A binder to this site on GTP cyclohydrolase from Streptococcus has to satisfy both backbone and side-chain chemistry. An exposed strand offers backbone hydrogen bonds, while that strand and a neighboring helix present aromatic and aliphatic side chains bordered by charges. The binder here is a nanobody of 119 residues. All structures and binding effects described are computed, and none is measured.

Target sequence: MAFQKTKGRYASFGIATSLPPELIDTFWEIIDHYLKGVFPLNSILTFKIIKNNNYLSYEYFDRKAGTRIVFDYKARFDPFYPETVYIVDNSGIETILLPHELN

Starting nanobody: EVQLVESGGGVVQPGGSLRLSCAASGSTSGIESMAWYRQAPGKQRELVALIFAEGGTASADSVKGRFTISRVNAKDTVYLQMNSLRPEDTALYYCYMVQRVRGRPYKYWGQGTLVTVSS

Co-folded model of the target and the binder:
Amino acid sequence: MAFQKTKGRYASFGIATSLPPELIDTFWEIIDHYLKGVFPLNSILTFKIIKNNNYLSYEYFDRKAGTRIVFDYKARFDPFYPETVYIVDNSGIETILLPHELN
Amino acid sequence: EVQLVESGGGVVQPGGSLRLSCAASGSTSGIESMAWYRQAPGKQRELVALIFAEGGTASADSVKGRFTISRVNAKDTVYLQMNSLRPEDTALYYCYMVQRVRGRPYKYWGQGTLVTVSS
Repeated sequence: MAFQKTKGRYASFGIATSLPPELIDTFWEIIDHYLKGVFPLNSILTFKIIKNNNYLSYEYFDRKAGTRIVFDYKARFDPFYPETVYIVDNSGIETILLPHELN
Repeated sequence: EVQLVESGGGVVQPGGSLRLSCAASGSTSGIESMAWYRQAPGKQRELVALIFAEGGTASADSVKGRFTISRVNAKDTVYLQMNSLRPEDTALYYCYMVQRVRGRPYKYWGQGTLVTVSS
């Protein structure tokens, strides 16, 4: 099961230059507090940052399980934020990536 | 140490409504979020709805527009208003809380309250 024994957490250069640190940290908080330990997680997690009026929401989607959860936050939406974000666990090395960085 | 006590479960007809409540007691400072999860027989537990101390929310698509989570006056009690109930909403509903004390998160689960939707 992925995301069980974290050895390190990283953001790609593209993520680190596209998102403020507090928004990057929010991905980890969602995983740690609401996802892992509740149901099994795939080694690649799919998120979207979507507009909710002047604020943003984080959408988690697992096509295999048919699970879709939308987290509404009071952070301001910025159209320059990436829409799709992947989070990958490679043997405990967990990395937030842009879609083109997944290769 | 925190204890979560759920109430309000029961048997209801399709299309009906129920209101669940969850009261937190004990050392309840630092509540970051409270949530409802549910587990139907033979299924994985799933997040139903969540409310953050700062007022943001989360919910599963399957309940959007039908279920509303709320918290009254910064109290240690959370409610789940369930409207337009369907047989697939039949499940054991669990209260969940994340508390942050000196930067460390602590997680608590209630014992669950049963909701049965049947004709």

Residues are numbered sequentially along each chain, without an antibody numbering scheme. In the starting model, CDR2 and the adjoining framework run along the target strand at Arg68, Val70 and Asp72. CDR3 lies against the target helix near His33, and other framework residues cover the target loop around Val38.

The first design carries Thr57Arg in CDR2, where the threonine backbone hydrogen-bonds to that of target Asp72. Swapping in arginine is predicted to make the nanobody a stronger binder, and the mutation is carried forward. The backbone bond is unchanged, so the contacts do not explain the gain, although a positive charge near Asp72 may help.

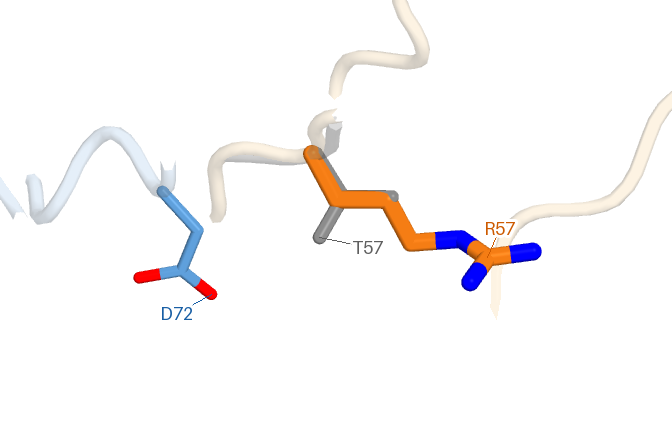
Thr57Arg beside target Asp72, with the old side chain in gray, the new one in orange and the target in blue. Each close-up shows one of several predicted models, with close polar atoms joined by dashes; the description keeps to bonds found in a majority of the models.

Arg57Tyr + Arg100Glu changes the residue paired with target Asp72 and a CDR3 arginine that now forms a salt bridge with target Glu29. The model suggests that the pair greatly hinders recognition relative to the best design so far. No reliable complex emerges. Repulsion between the new glutamate and Glu29 is plausible, but neither mutation is tested alone.

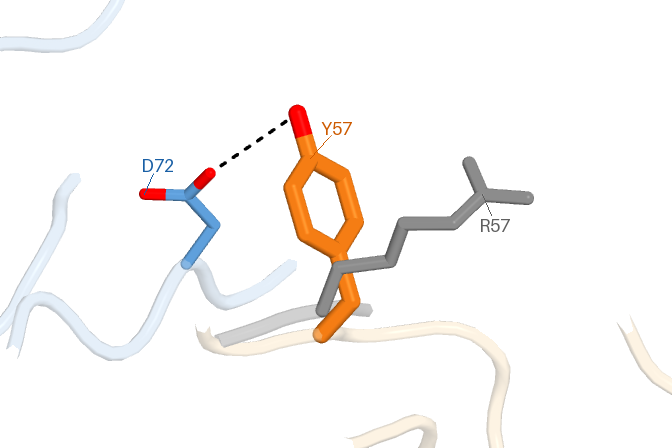
Arg57Tyr beside target Asp72.

The binder is altered by Ala58Trp + Ser59Glu, where the alanine rests against target Phe71 and the serine shares a backbone hydrogen bond with target Val70. Its predicted grip is thereby greatly loosened, and its placement becomes uncertain. An indole may be too bulky where the chains run so close, though the glutamate could also contribute.

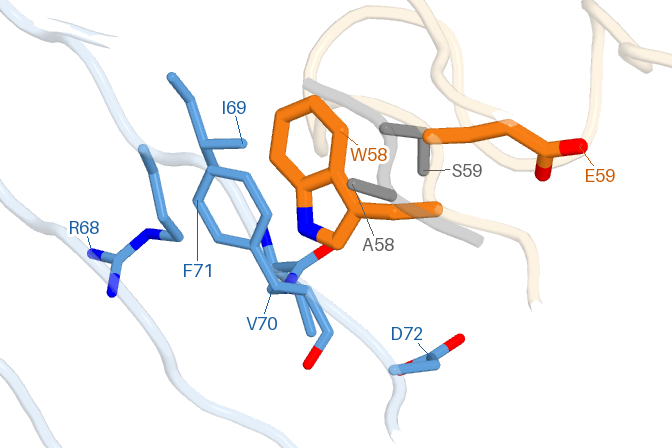
Ala58Trp + Ser59Glu laid onto the earlier design's pose, with target Arg68 through Asp72.

Arg57His + Ala58Phe replaces the residues facing target Asp72 and Phe71, respectively. Swapping in these rings is expected to leave a much weaker binder, for which the model settles on no binding mode. Crowding at position 58, loss of the arginine's charge, or both could be responsible.

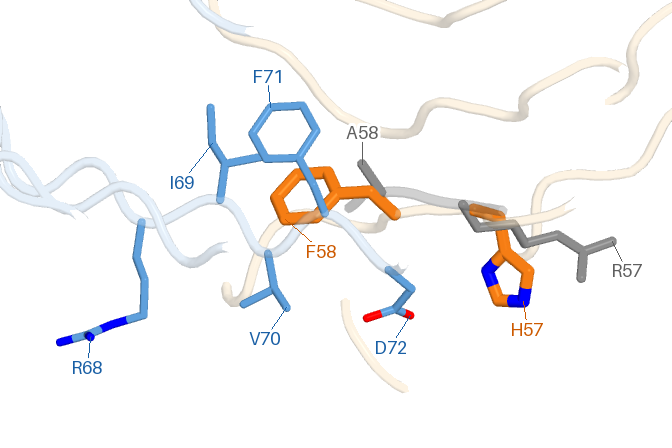
Arg57His + Ala58Phe laid onto the earlier design's pose, with target Arg68 through Asp72.

Gly56Leu adds a side chain to a CDR2 residue that only grazes target Asp72 and Lys74. The model suggests that this severely hinders recognition, and it yields no dependable contacts. The loop may need the small size of glycine, or backbone angles that other residues adopt poorly.

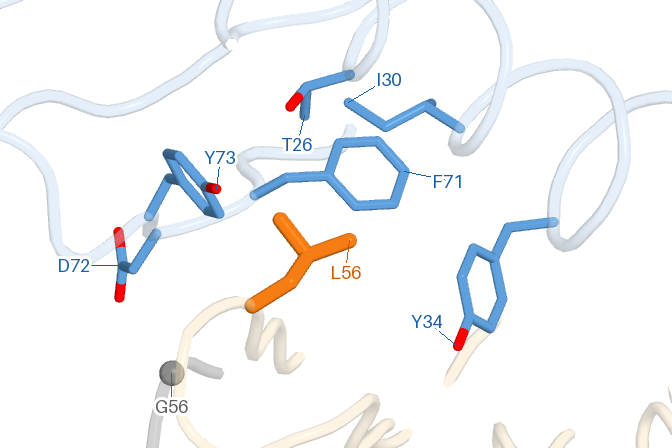
Gly56Leu with target residues including Tyr34, Asp72 and Tyr73.

Glu54Asp shortens an acidic CDR2 side chain in marginal contact with target Lys74. The modelled grip stays about as it was, and the mutation is not retained. Aspartate sits more fully against Lys74, but it preserves the charge, which may be why little changes.

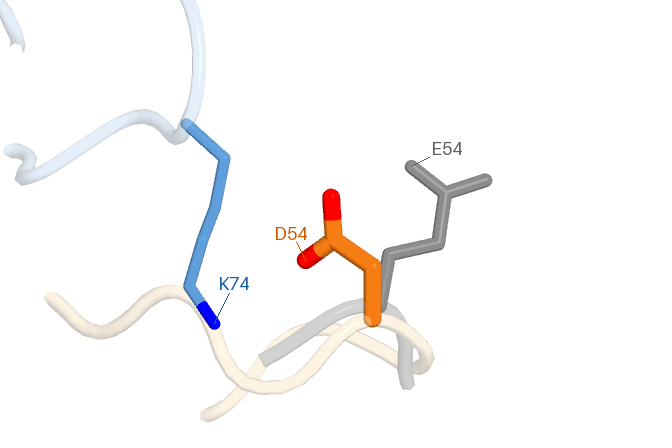
Glu54Asp beside target Lys74.

Arg57Pro changes the residue whose backbone pairs with target Asp72. Swapping in proline is predicted to leave a far weaker binder, with no well-defined complex. Proline lacks an amide hydrogen and restricts the backbone, so it probably disrupts the strand pairing as well as removing the positive charge.

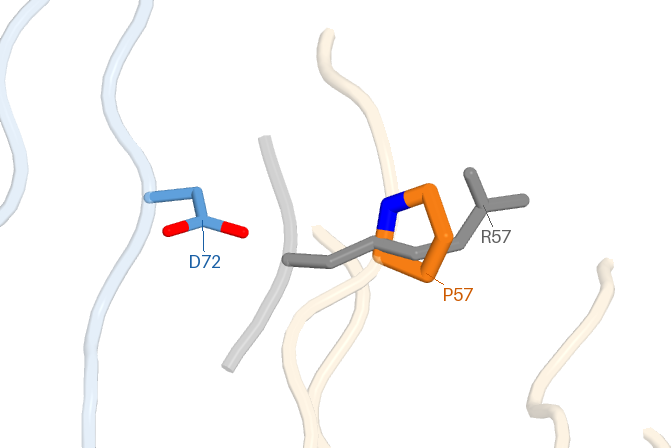
Arg57Pro laid onto the earlier design's pose, beside target Asp72.

Phe52Trp + Gly55Asp alters a CDR2 phenylalanine lying against target Tyr34 and Tyr73, and a glycine that brushes target Lys74. The model suggests that the pair enhances recognition, and both join Arg57 in the best design so far.

The tryptophan reaches from Thr26, Ile30 and Tyr34 on the target helix to Phe71, Asp72 and Tyr73 on the strand, and hydrogen-bonds to the Asp72 backbone. Binder Asp55 forms a salt bridge with target Lys74. Binder Leu50 and Ala53 gain contact with target Phe71 and Tyr73, respectively, while Ser59 loses its backbone bond to target Val70. Fuller packing and charge pairing may both help, but this design cannot separate them.

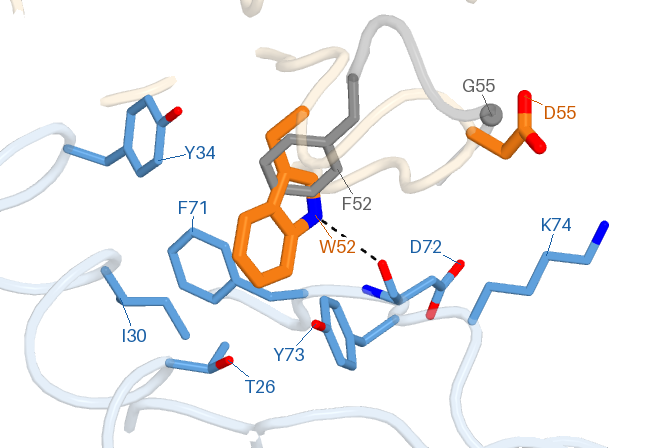
Phe52Trp + Gly55Asp with target Thr26, Ile30, Tyr34 and Phe71 through Lys74.

The binder is altered by Trp52Phe, which removes the indole spanning the target helix and strand while keeping Asp55. Its computed grip is thereby loosened. Phenylalanine meets only target Phe71 and Tyr73 and has no ring NH to donate to Asp72. Among other shifts, binder Arg100 trades its salt bridge with target Glu29 for a hydrogen bond to His33. This isolated reversal supports a contribution from tryptophan itself.

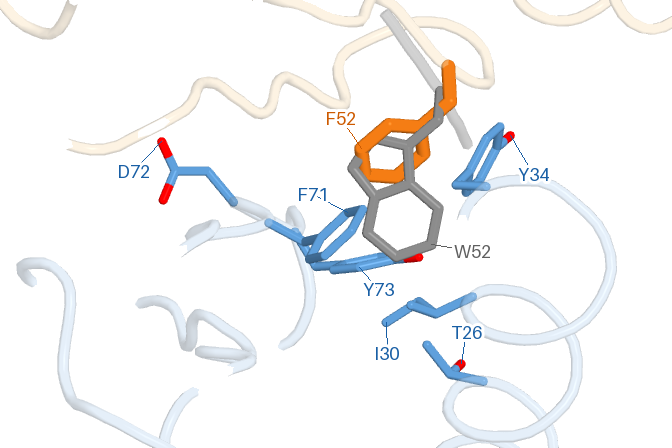
Trp52Phe with target Thr26, Ile30, Tyr34 and Phe71 through Tyr73.

Trp52Phe + Glu54Thr combines that reversal with replacement of a glutamate that now has no persistent target contact. Swapping in both is expected to leave a much weaker binder. Phe52 touches target Tyr34 and Tyr73, and Thr54 skims target Lys74. Binder Ser59 regains its backbone bond, but Asp55 loses its salt bridge, and the packing gained by Leu50 and Ala53 disappears. The drop exceeds that for Trp52Phe alone, suggesting an added cost from threonine.

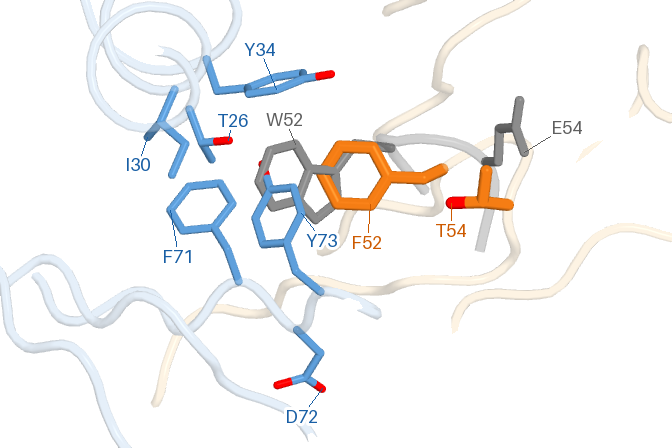
Trp52Phe + Glu54Thr with target residues including Tyr34, Phe71 and Tyr73.

Gly56Leu is now made alongside Trp52 and Asp55, where the glycine lightly touches target Asp72. The model suggests that it strongly hinders recognition. The leucine lies against target Tyr34 and Tyr73, and binder Asp55 gains a backbone bond to target Lys74. However, binder Trp52, Leu47 and Arg45 lose contact with target Thr26, Phe71 and Val38, respectively. Leucine may compete for the surface that tryptophan occupies and shift the wider interface.

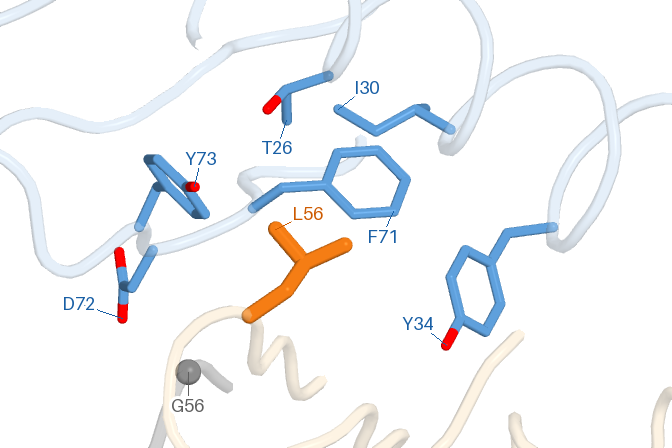
Gly56Leu with target residues including Thr26, Tyr34 and Tyr73.

The binder is altered by Glu54Thr alone, at a residue with no lasting hold on the target. Its predicted grip is greatly loosened. Threonine scarcely reaches target Lys74. Binder Trp52 loses target Thr26, Ile30 and its bond to Asp72, hydrogen-bonding to Tyr34 instead, while the Ser59 backbone bond returns. Since aspartate is tolerated in an earlier design, losing the negative charge or adding a beta-branched residue may disturb the loop that positions the indole.

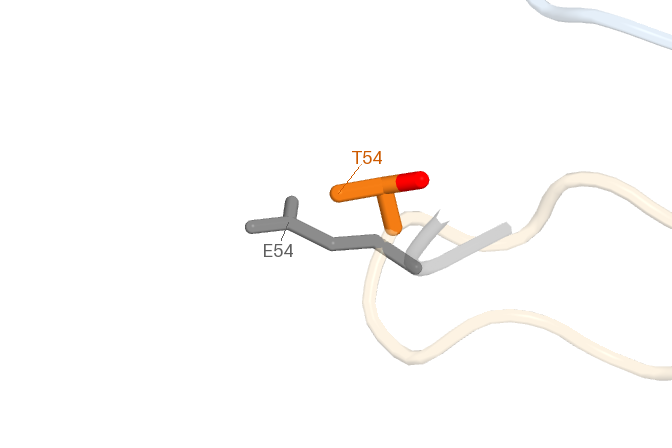
Glu54Thr, with no target residue close enough to be drawn.

Ala58Leu enlarges the methyl group that rests on target Phe71. Swapping in leucine is predicted to leave a far weaker binder, which cannot be placed with confidence. Together with the designs carrying tryptophan or phenylalanine here, this single mutation suggests that there is little room beside the target strand.

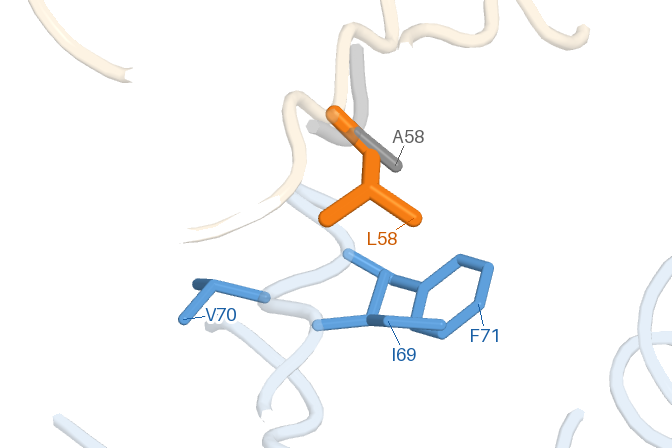
Ala58Leu laid onto the earlier design's pose, with target Ile69, Val70 and Phe71.

Ala58Gly removes the same methyl group from its contact with target Phe71. The model suggests that this enhances recognition, and Gly58 becomes part of the best design so far. Glycine makes only glancing contact with target Val70 and Phe71, but neighboring binder Ser59 recovers its backbone bond to Val70. Removing the side chain probably lets the strands settle together while the tryptophan stays seated.

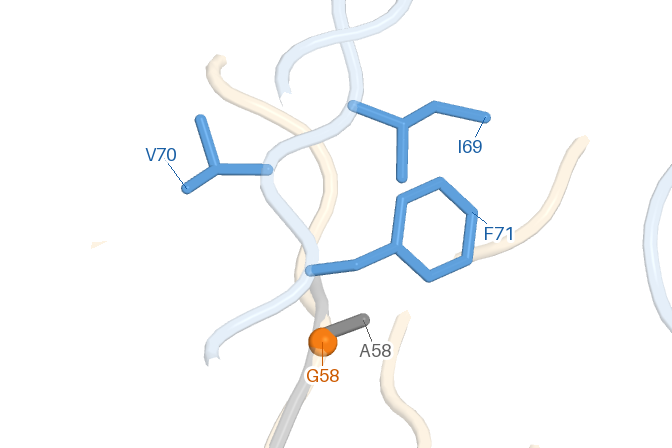
Ala58Gly with target Ile69, Val70 and Phe71.

With Gly58 in place, the binder is altered by Gly56Leu, at a glycine still just within reach of target Asp72. Its modelled grip is greatly loosened, and no trustworthy arrangement is found. The same outcome in three backgrounds points to a local need for glycine's size or flexibility.

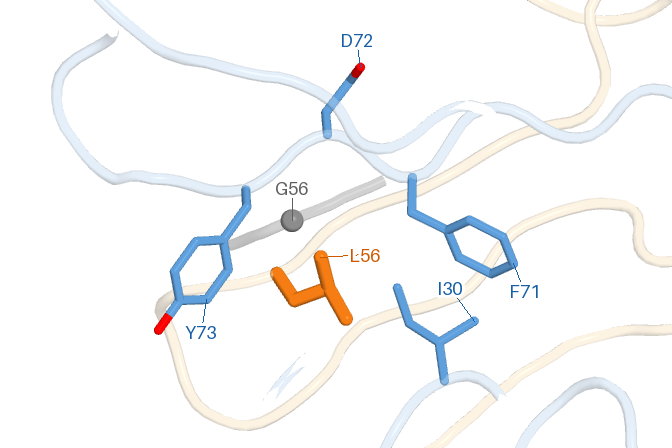
Gly56Leu with target Ile30, Phe71, Asp72 and Tyr73.

Met34Leu changes a residue in the binder's CDR1 that makes no consistent target contact. Swapping in leucine is expected to leave a weaker binder. The leucine also stays clear of the target, while binder Lys107 loses its packing against target His33. Direct contacts at the mutated position do not explain the result, which may reflect altered packing within the nanobody.

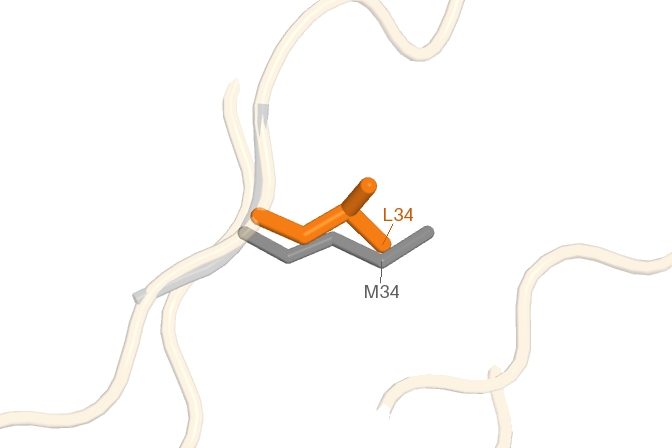
Met34Leu, with no target residue near enough to be drawn.

Trp52Phe + Val98Thr replaces the indole between the target helix and strand, along with a CDR3 valine that grazes target His33 and Tyr34. The model suggests that the pair severely hinders recognition, leaving the bound geometry unresolved. Loss of the indole's contacts is a likely factor, and the effect of the more polar threonine cannot be separated from it.

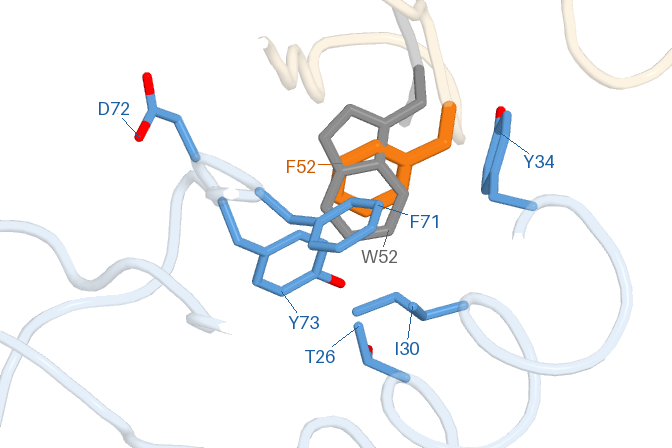
Trp52Phe with target residues including Ile30, Tyr34 and Asp72.

The binder is altered by Gly56Lys + Lys107Ala. The glycine lies at the edge of target Asp72, while the CDR3 lysine hydrogen-bonds to the backbone of target Asp32 and leans on His33. The predicted grip is greatly loosened, with no reliable complex to inspect. A side chain at position 56, loss of the lysine's helix contacts, or both could account for this.

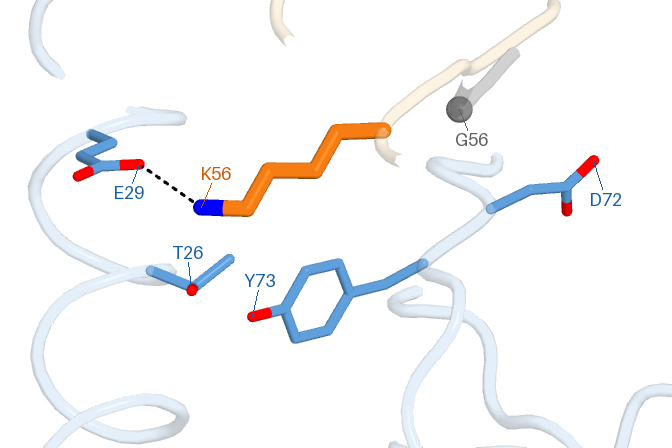
Gly56Lys with target Thr26, Glu29, Asp72 and Tyr73.

Trp52Phe is made alone in the Gly58 background, where the indole touches target Thr26, Ile30, Tyr34, Phe71 and Tyr73 and bonds to the Asp72 backbone. Swapping in phenylalanine is predicted to leave a far weaker binder, whose position on the target is uncertain. Gly58 apparently does not relieve the need for tryptophan's reach and hydrogen bond.

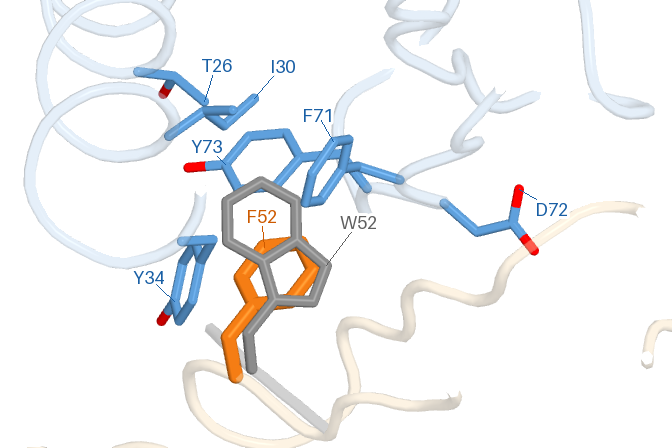
Trp52Phe with target Thr26, Ile30, Tyr34 and Phe71 through Tyr73.

The best design overall carries Phe52Trp + Gly55Asp + Thr57Arg + Ala58Gly, all in CDR2. It is predicted to bind far better than the starting nanobody, and its interface is modelled with confidence.

Final nanobody: EVQLVESGGGVVQPGGSLRLSCAASGSTSGIESMAWYRQAPGKQRELVALIWAEDGRGSADSVKGRFTISRVNAKDTVYLQMNSLRPEDTALYYCYMVQRVRGRPYKYWGQGTLVTVSS

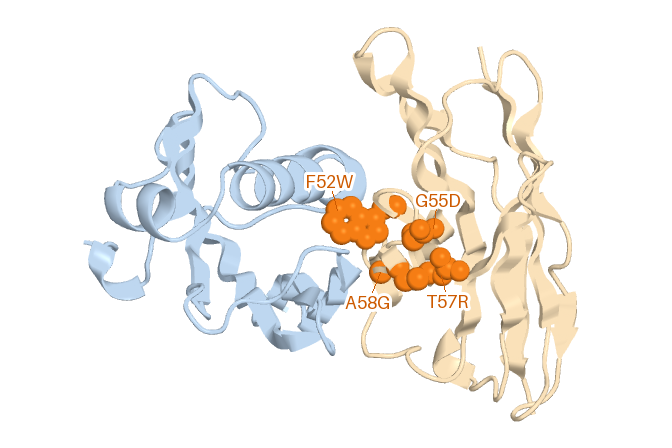
The whole final complex, with the target in pale blue, the binder in pale orange and the side chains that differ from the start as orange spheres.

The predictions favor a binder that pairs its backbone with the target strand and sets a large aromatic ring between that strand and the helix. Binder positions 57, 59 and 61 pair with target Asp72, Val70 and Arg68, with arginine preferred at 57 and glycine at 58. Tryptophan at 52 supplies both broad packing and a hydrogen bond. The loop between them fares best with glycine at 56 and an acidic residue at 54. Asp55 is compatible, but its benefit is not isolated, and its salt bridge is not among the final contacts.

Around this core, binder Ser33, Tyr37, Leu50 and Tyr96 engage target Tyr34, and framework side chains cover target Val38, Phe39, Ile69 and Phe71, although these binder positions are not varied. Binder Asp61 and Arg100 complement the charges of target Arg68 and Glu29, and binder Lys107 holds the helix at Asp32 and His33, roles that rest on modelled contacts rather than isolated mutations. The predictions disfavor bulk at binder positions 56 and 58, proline at 57, phenylalanine in place of Trp52, and threonine at 54 or leucine at 34, even though those last two positions make little or no contact with the target.